The target is the RNA polymerase sigma factor 70 region 4 type 2 domain-containing protein from Eubacteriales.

Target sequence: MIRNSAKVFADIELREVIYSALQQLKTEYQIILLKYYYQEKLIREIASEEGIPESTVKTKLKRGREKLKEILIKECVIDENEL

Starting antibody Fv, with VH and VL each numbered sequentially: VH: QVQLPESGPRLVKPSETLSLTCSVSGESVSRRYTYWTWIRQHPGKGLEWIGNIGSDGNTYYSPSLKTRLTISIDTSKNQFYLRLNSATAADTAVYYCARLRPVWDRGLLFLSAMGVWGQGTTVTVSS VL: DIVMTQSPLSLPVTPGEPASISCRSSQSLLNRIGRSYLDWYLQKPGQSPQLLIYLVSNRASGVPDRFSGSGSGTYFTLKISRVEAEDVGVYYCMQSFDFPYTFGQGTKVEIK

All structures and outcomes here are computed predictions, not measurements, and real binding may differ.

## Variant 1

What happens if VH CDR-H3 changes from W to D at position 104?

Prediction: The modelled interaction gets weaker. VH W104 rests against target R65, L68, K69, L72 and I78, whereas the aspartate variant cannot be placed reliably. A short, charged side chain probably suits this largely hydrophobic patch poorly.

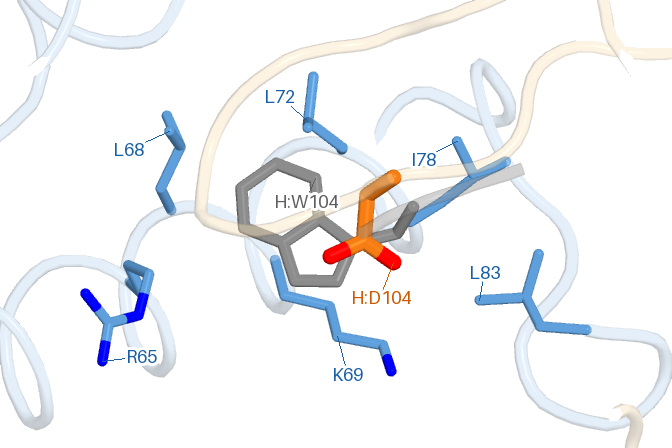
VH W to D at position 104, old side chain gray and new orange, with target R65, L68, K69, L72 and I78 in blue. In every panel, a dashed line is a polar contact in that particular model; the text follows the consensus of the predictions, so the two can differ.

## Variant 2

What about W to F at position 104 and F to Y at position 110, both in VH CDR-H3?

Prediction: This variant is predicted to bind more tightly and becomes the incumbent. VH F104 keeps the tryptophan's partners and adds target I18, while VH L109 gains target V77. Either residue at VH 110 only grazes target L14. The smaller ring at 104 may fit better, though neither mutation is tested alone.

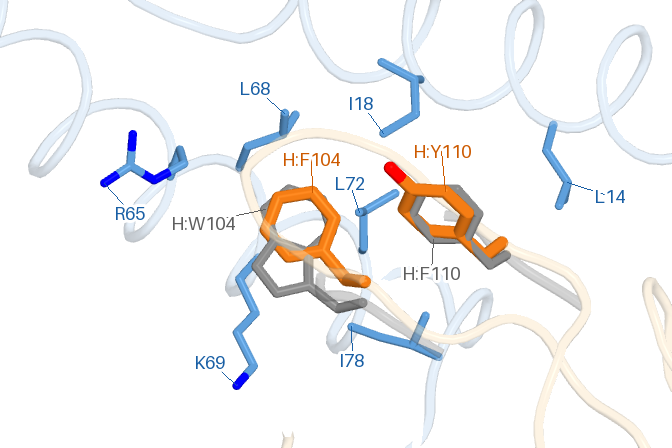
VH W to F at position 104 and F to Y at position 110, with target L14, I18, L68 and L72.

## Variant 3

How do P to I at position 102 and L to W at position 111 in VH CDR-H3 fare alongside D to H at position 98 in VL CDR-L3?

Prediction: Together they are predicted to be deleterious. VH I102 adds target V77 and I78, and VH W111 adds target L14. However, hydrogen bonds to target K7 and S5 disappear, and VH L109 loses target V77. The losses may outweigh the new packing.

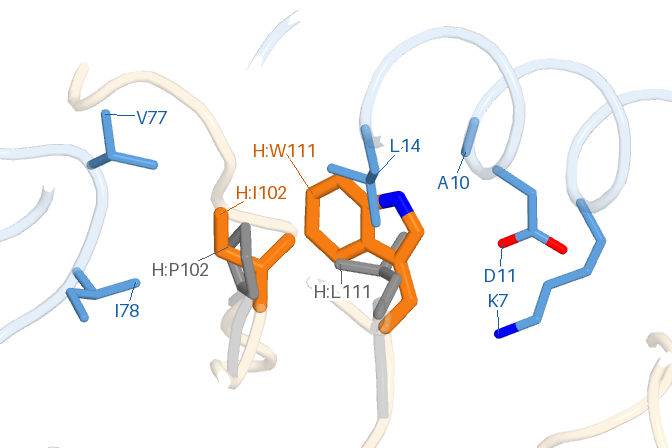
VH P to I at position 102 and L to W at position 111, with target K7, A10, L14 and V77.

## Variant 4

Does L to S at position 108 in VH CDR-H3 matter?

Prediction: It is predicted to boost binding and is carried forward. The leucine only brushes target I18, and the serine brushes target I18 and Y38. VH L111 and VL Y101 now settle against target K7, so the benefit may be indirect.

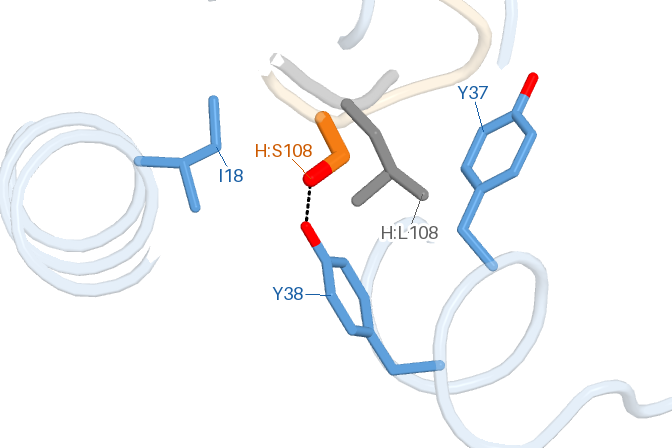
VH L to S at position 108, with target I18, Y37 and Y38.

## Variant 5

What if VH takes Y to P at position 33 in CDR-H1 and L to Y at position 109 in CDR-H3?

Prediction: The pair is predicted to be very harmful. In the incumbent, VH Y33 meets target E13, V17 and V77, and VH L109 nestles among target L14, V17, I18, L72 and V77. The variant has no dependable placement. Tyrosine may crowd that patch, or proline may distort CDR-H1.

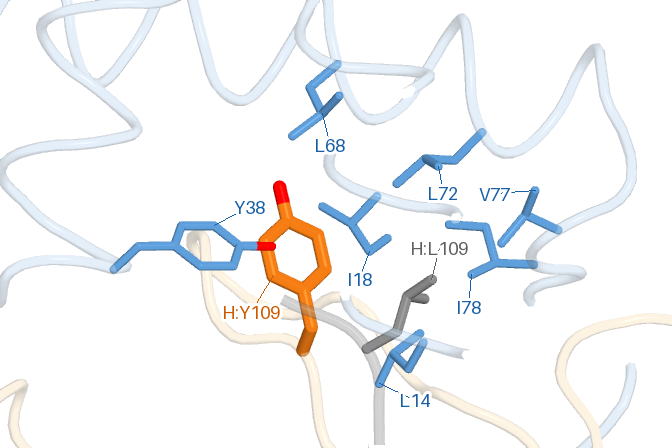
VH L to Y at position 109, with target L14, I18, L72 and V77.

## Variant 6

What follows from VH R to W at position 32 in CDR-H1, plus R to Y at position 101 and G to Y at position 115 in CDR-H3?

Prediction: The modelled interaction gets much weaker, and no convincing complex emerges. VH R32 and G115 scarcely reach the target, but VH R101 forms a salt bridge with target D79 and hydrogen bonds to the backbone of target C76 and V77. Losing it is a plausible, unisolated cause.

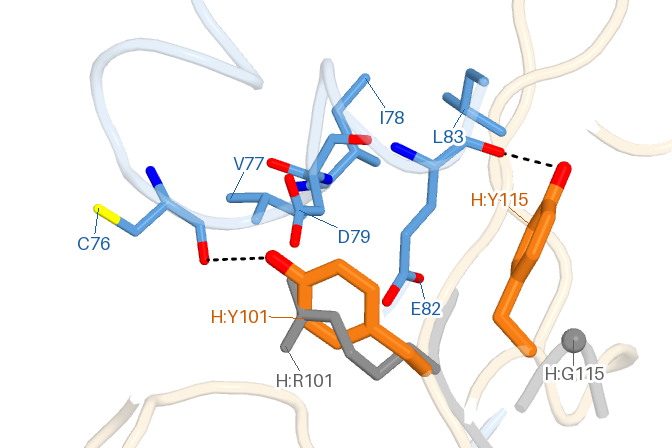
VH R to Y at position 101 and G to Y at position 115, with target C76, V77, D79 and L83.

## Variant 7

How about L to G at position 109 and Y to I at position 110 in VH, with D to S at position 98 in VL?

Prediction: The variant is predicted to bind far more weakly, and its placement is uncertain. Glycine removes the leucine side chain lying between target L14, I18 and L72, probably leaving a cavity. Replacing VL D98, which hydrogen bonds to target S5, could also contribute.

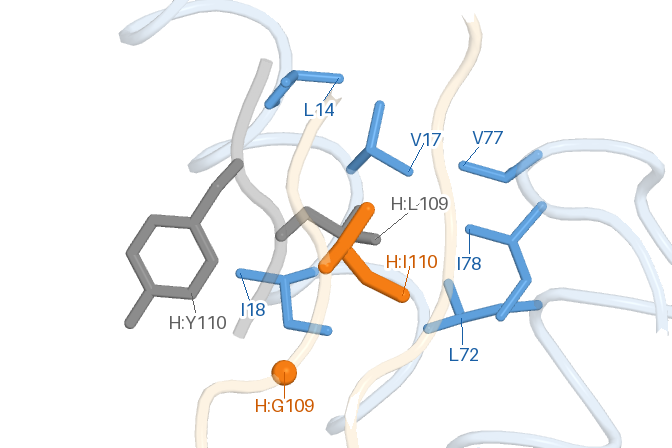
VH L to G at position 109 and Y to I at position 110, overlaid on the earlier design's pose, with target L14, I18 and L72.

## Variant 8

What comes of R to G at position 106 and A to P at position 113 in VH CDR-H3, plus I to N at position 33 in VL CDR-L1?

Prediction: The combination is predicted to be neutral, so the incumbent stays. VH G106 gives up close contact with target Y37, and VH L111 loses packing against target K7, while VH P113 gains target L83. VL 33 remains peripheral. These changes may offset one another.

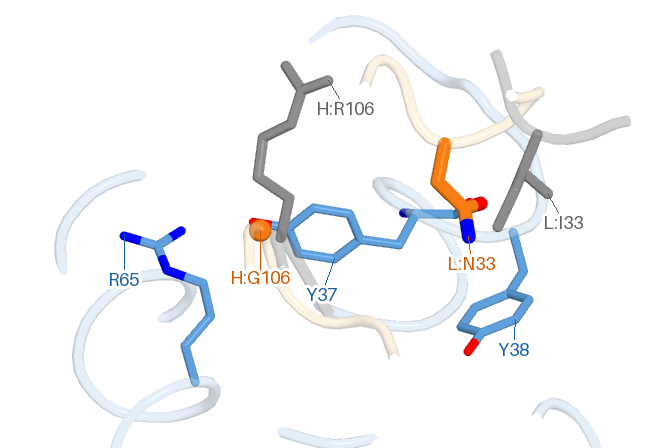
VH R to G at position 106 and VL I to N at position 33, with target Y37, Y38 and R65.

## Variant 9

Suppose VH takes Y to L at position 60 in CDR-H2 and R to D at position 106. Which way does it go?

Prediction: These mutations are predicted to diminish binding. VH D106 adds hydrogen bonds to target Y37 and a salt bridge with target R65, and VH L60 still meets target A6. Yet VH L111 loses both its hydrogen bond and its packing with target K7, which may cost more than the new bonds provide.

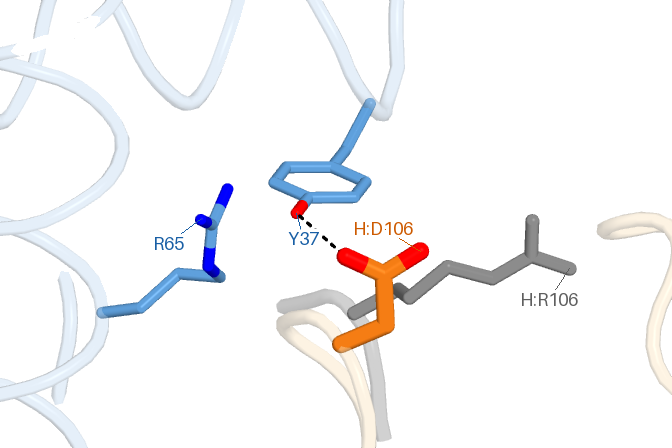
VH R to D at position 106, with target Y37 and R65.

## Variant 10

And VH R to S at position 106, alone?

Prediction: It is predicted to be harmless, with no gain, and is not kept. Serine lies against target Y37 as arginine does, suggesting that the charge is dispensable. Contacts from VH Y33 to target E13 and VL L51 to target L83 lapse without evident cost.

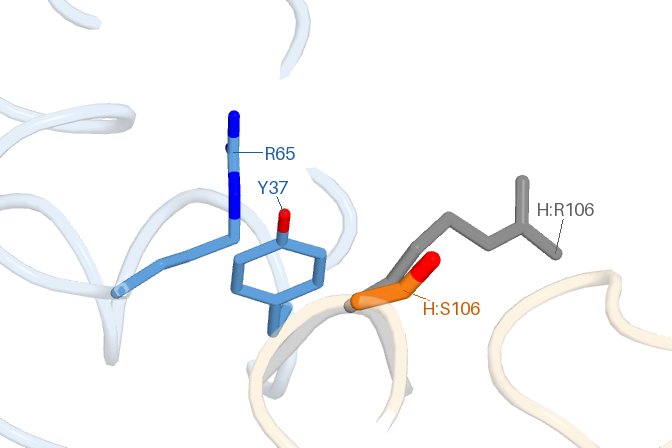
VH R to S at position 106, with target Y37 and R65.

## Variant 11

What does VH L to P at position 109 do?

Prediction: It is predicted to diminish binding sharply. Proline retains target L14, I18 and L72 but loses V17 and V77. Other binder residues lose contacts with target I18, S5 and K7. Leucine's reach apparently matters, and proline may also bend the loop.

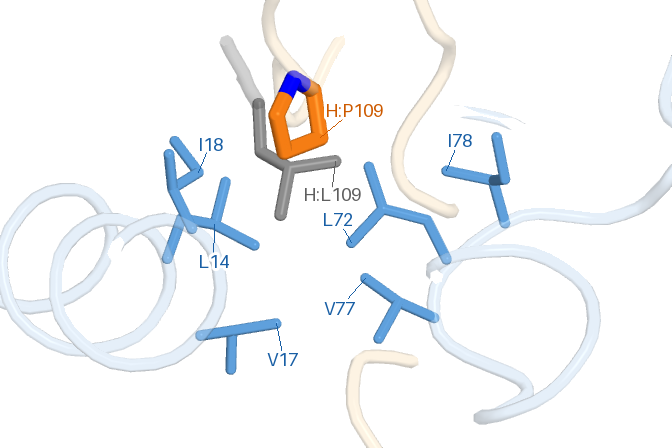
VH L to P at position 109, with target L14, V17, I18, L72 and V77.

## Variant 12

What if VH CDR-H3 combines R to G at position 106, L to W at position 111 and M to L at position 114?

Prediction: The set is predicted to be beneficial, giving a new incumbent. VH W111 trades leucine's contacts with target K7 for packing against target A10 and L14 and a hydrogen bond to the A10 backbone. VH G106 only skims the target, and VH 114 makes no consistent contact before or after. Among other shifts, VH R31 gains a salt bridge to target E82 as VH R99 loses one to target D79. The broad indole may help, but it also appears in the unfavorable variant 3.

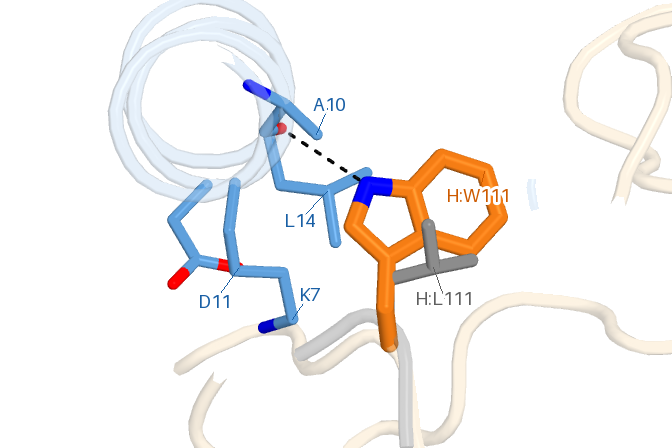
VH L to W at position 111, with target K7, A10, D11 and L14.

## Variant 13

How does F to Y at position 97 in VL CDR-L3 fare?

Prediction: The modelled interaction is about unchanged, and the incumbent stays. Both residues lie against target R3 and hydrogen bond to it through their backbone. Tyrosine's extra contact with target M1 seems to add little.

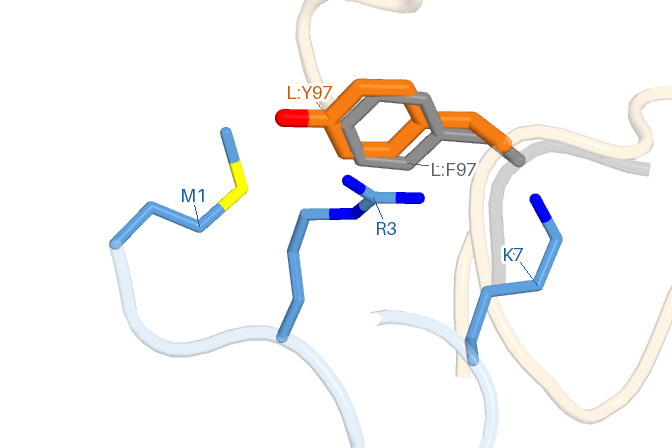
VL F to Y at position 97, with target M1, R3 and K7.

## Variant 14

What about VH Y to H at position 33 with VL D to G at position 98?

Prediction: This variant is predicted to bind more weakly. VH H33 gains a hydrogen bond to target E13 but loses target V17, and VL G98 gives up contacts with target R3 and N4. VH R31 also loses its salt bridge to target E82. New hydrogen bonds elsewhere apparently do not compensate.

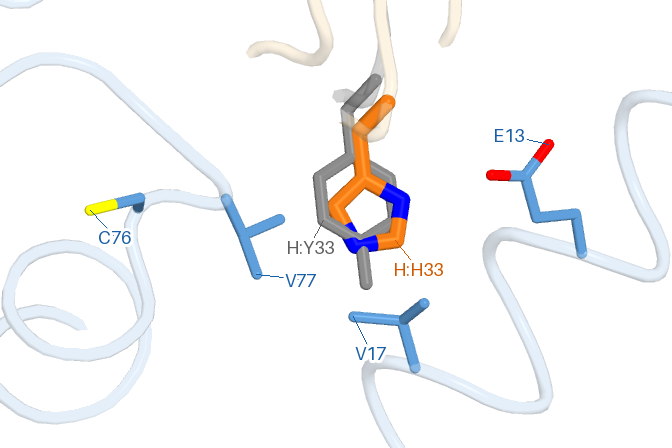
VH Y to H at position 33, with target E13, V17 and V77.

## Variant 15

What happens on reverting VH G to R at position 106?

Prediction: The reversion is predicted to be neutral, so glycine stays. Arginine restores close contact with target Y37 to no evident effect. The gain in variant 12 therefore probably comes from VH W111, VH L114 or both.

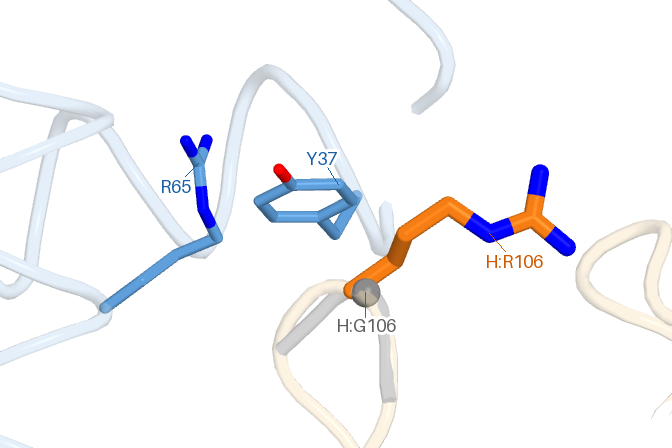
VH G to R at position 106, with target Y37 and R65.

## What the predictions favor

Variant 12 is the overall best, predicted to bind far more tightly than the start, with moderate confidence in its modelled interface. Its new residues are VH F104, G106, S108, Y110, W111 and L114.

Final sequence: VH: QVQLPESGPRLVKPSETLSLTCSVSGESVSRRYTYWTWIRQHPGKGLEWIGNIGSDGNTYYSPSLKTRLTISIDTSKNQFYLRLNSATAADTAVYYCARLRPVFDGGSLYWSALGVWGQGTTVTVSS VL: DIVMTQSPLSLPVTPGEPASISCRSSQSLLNRIGRSYLDWYLQKPGQSPQLLIYLVSNRASGVPDRFSGSGSGTYFTLKISRVEAEDVGVYYCMQSFDFPYTFGQGTKVEIK

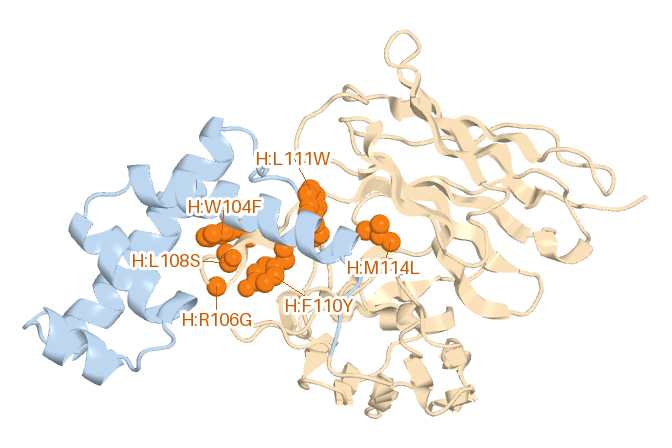
The final complex, target pale blue and binder pale orange, with side chains that differ from the start as orange spheres.

The predictions favor a hydrophobic center, with leucine at VH 109 and an aromatic ring at VH 104 covering the patch around target I18 and L72. Around it, they favor keeping VH R31, R99 and R101 near acidic target D79 and E82, VH Y33 against target V17 and V77, and VL D98 beside the target's N-terminus, although none is tested alone. Serine is preferred to leucine at VH 108, tryptophan can suit VH 111, and VH 106 accepts arginine, glycine or serine.

They argue against aspartate at VH 104, proline at VH 109, and combinations that replace VH Y33, R101 or L109, or VL D98.